Engineer: The target is the outer-membrane lipoprotein carrier protein LolA from Acidobacteriota.

Target sequence: MAMICCLVAAPLLAAPPAWWAAFSKMPPLESRFRQESESAVFGKVVKEGRLALARGGRLRVVYDGGLMVTCDGRHLVQYDPDTRTAQKIELVRAVRDFPLLGMLLDPARLEKLYRIDAFGGETVKLTPRETGLPELKATGRKGLLHAVEWTDPSGARQRMELLNPKSPATLSPDTFKAQVPTGARWSTPNG

Starting binder: SRAARIYSFYKRFSEKDFKRFLEVVEEVLEESPGDTAEEIKKKVRKKFADKYGMPVPFPFGALLS

Folding the sequences together gives this model.
Amino acid sequence: MAMICCLVAAPLLAAPPAWWAAFSKMPPLESRFRQESESAVFGKVVKEGRLALARGGRLRVVYDGGLMVTCDGRHLVQYDPDTRTAQKIELVRAVRDFPLLGMLLDPARLEKLYRIDAFGGETVKLTPRETGLPELKATGRKGLLHAVEWTDPSGARQRMELLNPKSPATLSPDTFKAQVPTGARWSTPNG
Amino acid sequence: SRAARIYSFYKRFSEKDFKRFLEVVEEVLEESPGDTAEEIKKKVRKKFADKYGMPVPFPFGALLS
């Protein structure tokens, strides 16, 4: 008698809500966002901006103050227009340091690293399978991400809300190209 | 183990950038008693860029935006 039937019965965990499955297929996403954080150094900080996401590890975030973060599937570029300085890092490294970025760029892969459980209504809890990864909570509706909560490595609570998210039919290929002006100072790739 | 190597690398890297960031924050706070949070954030970004030739490193830069 094989034990295979017992293994099939063991995973009685609640399936993730339908919006998570739809989001995990990475349709193009565009939204304004509002990010709140509680920082020991700066107190409660509220930031707003725009974001775009697409399949293949592509992301653009522009804060209202002008700080830009782009991912083109291989590199993350951060540009600060106030100082005219830029930083380029390997995307694999950025994702390892920032699990929220992994959720936004490759939610299907995140399921290998996290157990994903319904947490009440439209919220999922992402519990890491390995030590050293933070817990995440995400809320969605109608196949779209609407909010994410996490605690960063410093212990500060973070919440990002998407304000009227939508899935456009297409996004321009230029959306995810880093737009760093000529004359900006770049950090070294290994520095 | 692989997990131990990953944690050691992450911690070391974050601690260096975190230390540099904190030192600049402390310098700005000492120089600017009474500044608003927004004024301090702007000065930190400027001083860090002047000192190190780069933006406040990801992911800390988003906190100061």

All structures and binding effects here are computed, not measured in a laboratory.

The first mutant combines Y7W, F21A, M54L and A62I. Binder M54 rests against target Q87 and S187, and A62 against target Y63; the other two make no lasting contact. What happens?

Analyst: It ranks about the same, so the start remains the running best. I62 reaches target V69 and F98, while L54 keeps only S187. Gains and losses may cancel.

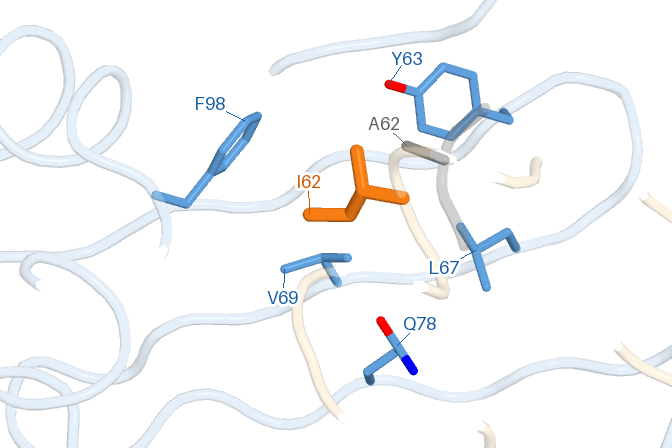
A62I near target Y63, V69 and F98, with the old side chain gray, the new one orange and target residues blue. Throughout, dashed lines are the polar contacts of just the one model drawn; the text counts only contacts that most of the models share.

Engineer: What about V56Q with S65E? Binder V56 makes a backbone hydrogen bond to target Q78, and S65 lies against target Y63 and L67.

Analyst: This is a poorer predicted binder, with no reliable placement on the target. Glutamate may suit those nonpolar neighbors badly, but either mutation could be responsible.

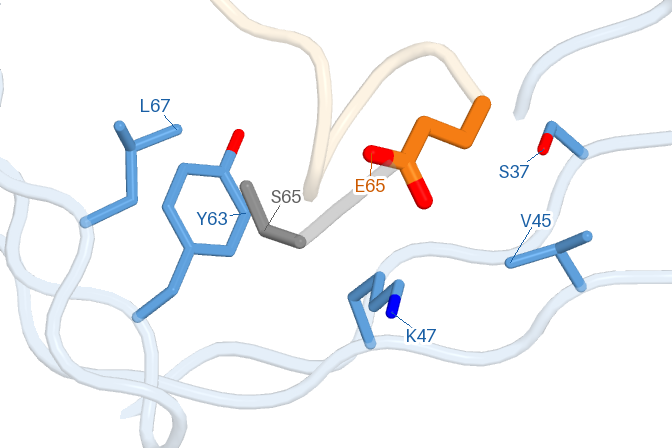
S65E overlaid on the earlier pose, near target Y63 and L67.

Engineer: And A3L, where the binder's first helix has no consistent target contact?

Analyst: It ranks lower and is dropped. Its position on the target is uncertain, and the contacts offer no explanation.

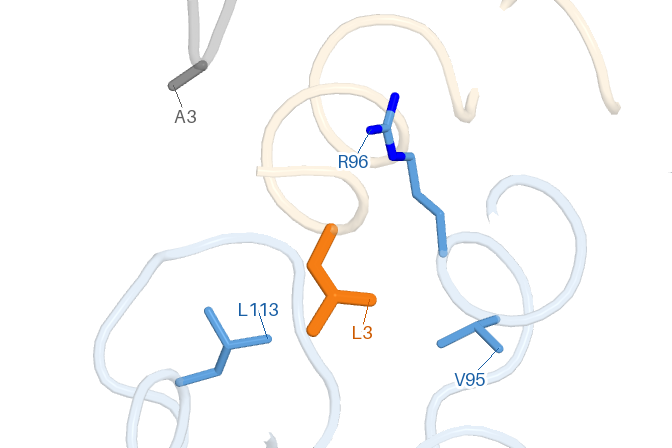
A3L overlaid on the earlier pose, near target V95, R96 and L113.

Engineer: Next come R45K, P59H and L63Q. Binder R45 forms salt bridges with target D80 and D82. In the binder's tail loop, P59 touches target F98, and L63 grazes target S37, V45 and K47.

Analyst: The modelled interface improves, making this the running best. The binder shifts, with K45 keeping both salt bridges and H59 staying against F98. Q63 hydrogen-bonds to target S39 and meets F42. An amide may suit this partly polar spot, though no mutation is tested alone.

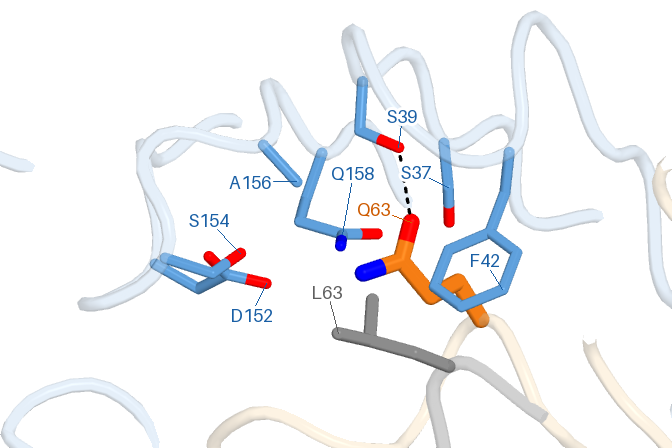
L63Q among target S37, S39, F42 and Q158.

Engineer: How does K41R fare? This lysine in the binder's third helix touches target F42, close to the like-charged K47.

Analyst: It is predicted to stabilize the complex and is carried forward. Arginine hydrogen-bonds to the F42 backbone and contacts both F42 and V45, probably helped by its reach and broad guanidinium group. Binder F21 and V44 also close in on F42.

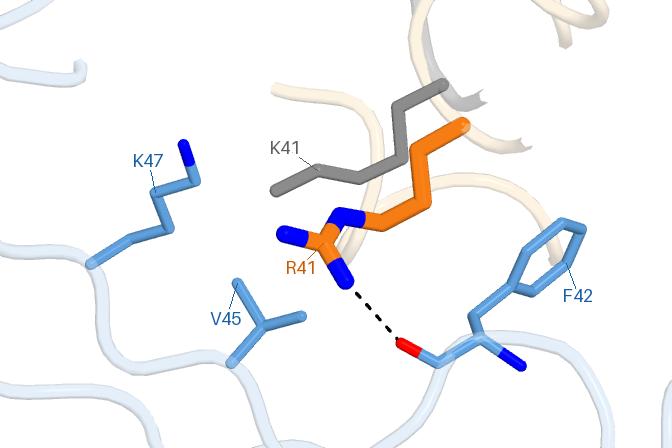
K41R beside target F42, V45 and K47.

Engineer: Consider F13Y, D50Q, M54K and F60M. Both binder phenylalanines touch target P153, D50 brushes target R185, and M54 meets target Q87 and S187.

Analyst: The mutant ranks far lower and is discarded. The binder moves, and Y13 bonds to the backbone of target D97, but Q50, K54 and M60 make little or no contact. Losing nonpolar packing may outweigh the new bond.

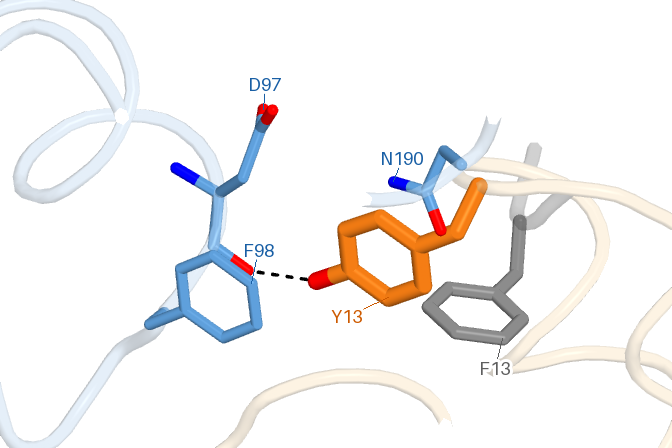
F13Y near target D97, F98 and N190, with the old binder overlaid on the new pose.

Engineer: What does P57Y do alone? This binder loop proline only skims target Q78 and Q87.

Analyst: It is predicted to impair binding severely, so proline stays. Tyrosine finds no stable partner, the binder shifts, and R41 loses its bond to target F42. Proline's rigid ring may hold the loop in shape.

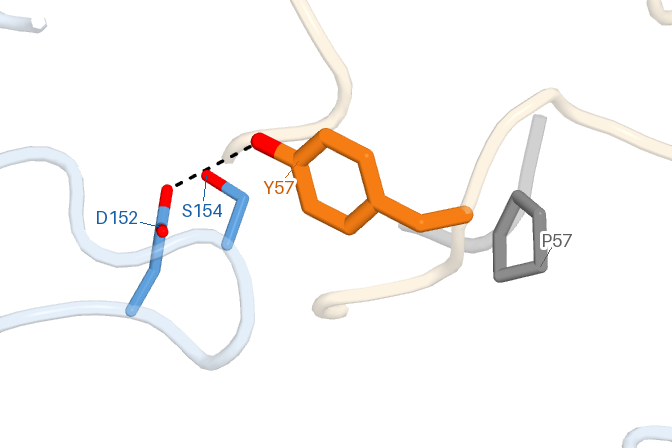
P57Y near target D152 and S154, with the old binder overlaid on the new pose.

Engineer: Now take R12V, P55N and S65M. Binder R12 pairs with target E130 and touches L133. P55 lies across target Q78, T85 and A86, and S65 against target Y63 and L67.

Analyst: This is a far poorer predicted binder, without a trustworthy pose, and is set aside. Removing a salt bridge, loosening the loop or crowding position 65 could each contribute.

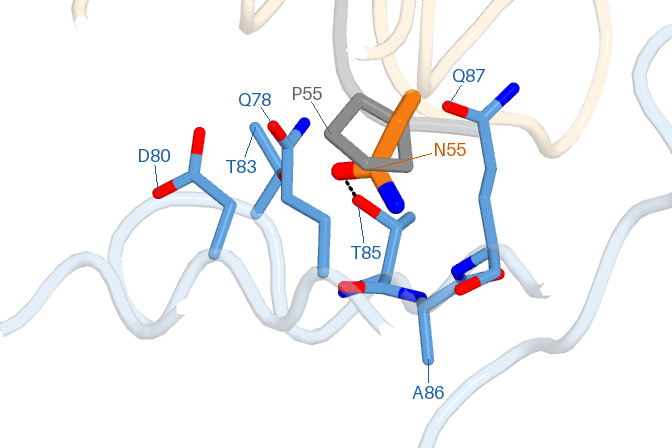
P55N near target Q78, T85, A86 and Q87.

Engineer: What about F21Q with R41Q? Both binder residues contact target F42, and R41 also bonds to its backbone and touches V45.

Analyst: The modelled interface deteriorates, so neither is kept. In a shifted pose, Q41 still touches F42 and bonds to target K47, but Q21 and binder V44 lose F42. Thinner nonpolar cover around that ring is a plausible cause.

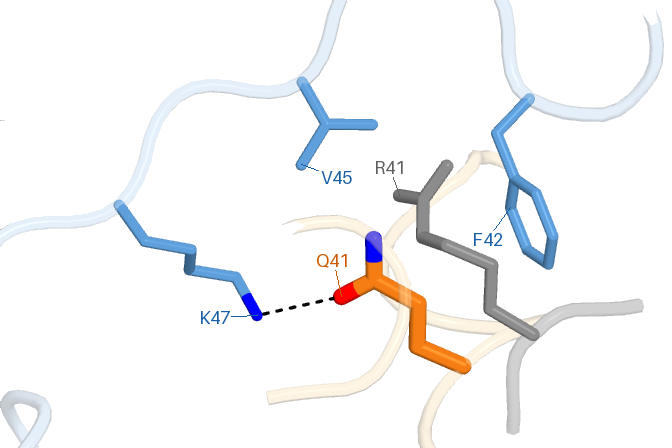
R41Q beside target F42, V45 and K47.

Engineer: And R41S with K46Y? That replaces the same arginine, plus a binder lysine just reaching target T83.

Analyst: Predicted binding is essentially unchanged, and the running best stands. S41 keeps only the F42 contact, Y46 leans on target D82 and T83, and binder K45 loses its bridge to D80. Tyrosine may compensate, but arginine seems dispensable here.

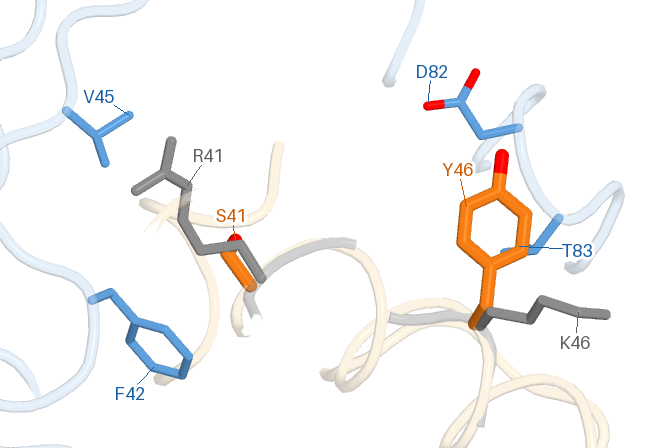
R41S and K46Y with target F42, V45, D82 and T83.

Engineer: Suppose P57Y comes with K16N. Binder K16 brushes target N190, and P57 skims target Q78 and Q87.

Analyst: The pair is predicted to destabilize the complex greatly and is dropped. Both new residues make only slight contact, and binder R41 again loses its backbone bond to target F42. Given its effect alone, P57Y is the likely cause.

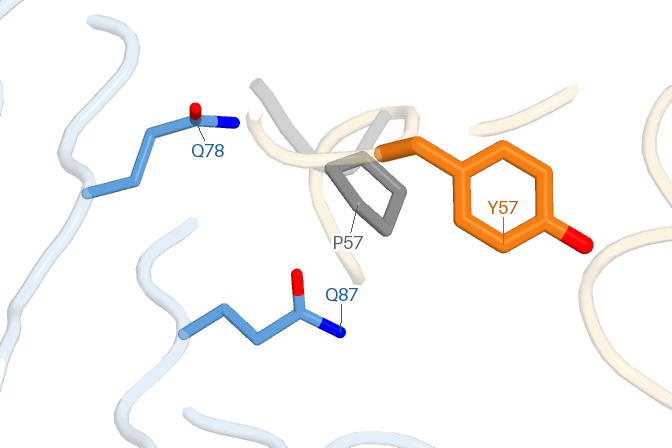
P57Y beside target Q78 and Q87.

Engineer: Next are Y10F, A37Q, A49G and F60L. Binder Y10 touches target P134, D152 and P153 and bonds to the T151 backbone. A37, A49 and F60 meet target F42, T83 and P153, respectively.

Analyst: The ranking hardly moves, and none is adopted. F10 loses its contacts, but Q37 bonds to the backbone of target A40, G49 makes a backbone bond to target R185, and L60 retains P153. The new bonds may offset the loss.

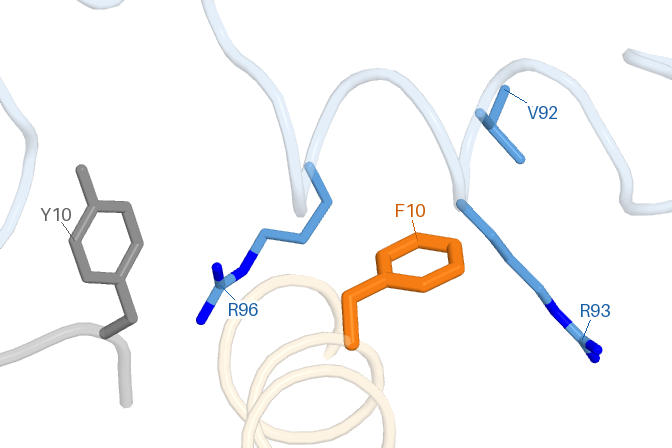
Y10F near target V92, R93 and R96, with the old binder overlaid on the new pose.

Engineer: How about K11S and F58L? Binder K11 grazes target G132. F58 sits against target Y63, V69 and F98, with a backbone bond to Q78.

Analyst: This better predicted binder becomes the running best. S11 has no regular partner, while L58 keeps Y63 and the Q78 bond. Binder Q63 trades its bond to target Q158 for bonds to S39 and the G43 backbone. Perhaps the smaller leucine lets the loop settle, though S11 could also matter.

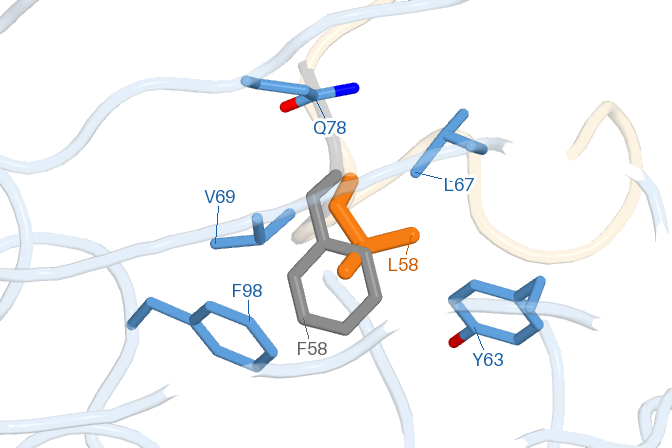
F58L among target Y63, V69, Q78 and F98.

Engineer: Then A4Q, S14T, L22F and A62G? The first three binder residues lack steady contacts, and A62 lightly touches target Q35, Y63 and Q158.

Analyst: Together they are predicted to improve binding, and all are carried forward. T14 hydrogen-bonds to target D97, as does binder S11, and F22 reaches target S154. Q4 remains free and G62 makes only light contact. The bonds to D97 may help, but individual credit is unclear.

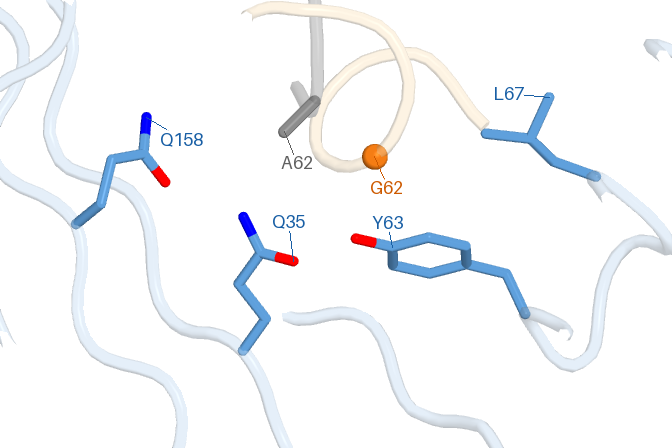
A62G near target Q35, Y63, L67 and Q158.

Engineer: What of A37P with S65N? Binder A37 touches target F42. S65 rests on target Y63 and L67, with a backbone bond to K47.

Analyst: The mutant ranks lower and is not kept. P37 retains F42, while N65 swaps the K47 bond for one to Y63. Proline may strain the helix, or asparagine may fit less well than serine.

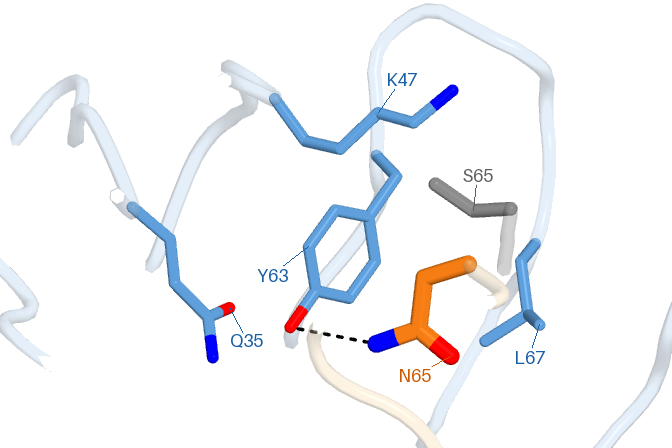
S65N beside target K47, Y63 and L67.

Engineer: And F9H? Binder F9 contacts target T131, G132 and L133 and makes a backbone bond to R96.

Analyst: It ranks about level, so phenylalanine stays. Histidine keeps the bond and L133, suggesting the other two contacts matter little.

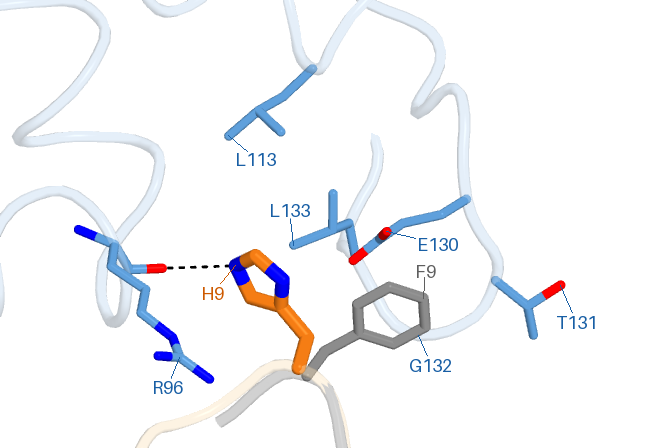
F9H near target R96, T131, G132 and L133.

Engineer: Which design is best overall?

Analyst: The one carrying A4Q, K11S, S14T, L22F, K41R, R45K, F58L, P59H, A62G and L63Q. It ranks far above the start, with a confidently predicted interface.

Final binder: SRAQRIYSFYSRFTEKDFKRFFEVVEEVLEESPGDTAEEIRKKVKKKFADKYGMPVPLHFGGQLS

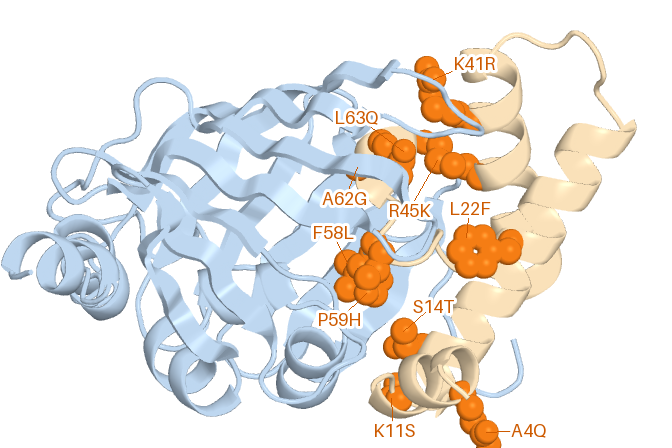
The final complex, with the target pale blue, the binder pale orange and side chains that differ from the start as orange spheres.

Engineer: What does this target want from a binder?

Analyst: The predictions favor nonpolar cover around target F42, supplied by binder F21, A37, I40, V44 and L64. Arginine beats lysine at binder position 41, though serine is tolerated alongside Y46. A positive side chain at 45 pairs with target D80 and D82, and hydroxyl groups at 11 and 14 suit target D97.

In the binder's tail, P55 and the V56 backbone meet target Q78, leucine at 58 fits among target V69, L76, I89 and F98, a nonpolar residue at 60 covers target P153, and glutamine at 63 supplies hydrogen bonds.

Above all, the predictions favor keeping P57 and avoiding tyrosine there. Leucine at 3 also ranks lower, as does every mutant with a larger residue at 65, although each of those carries other mutations too.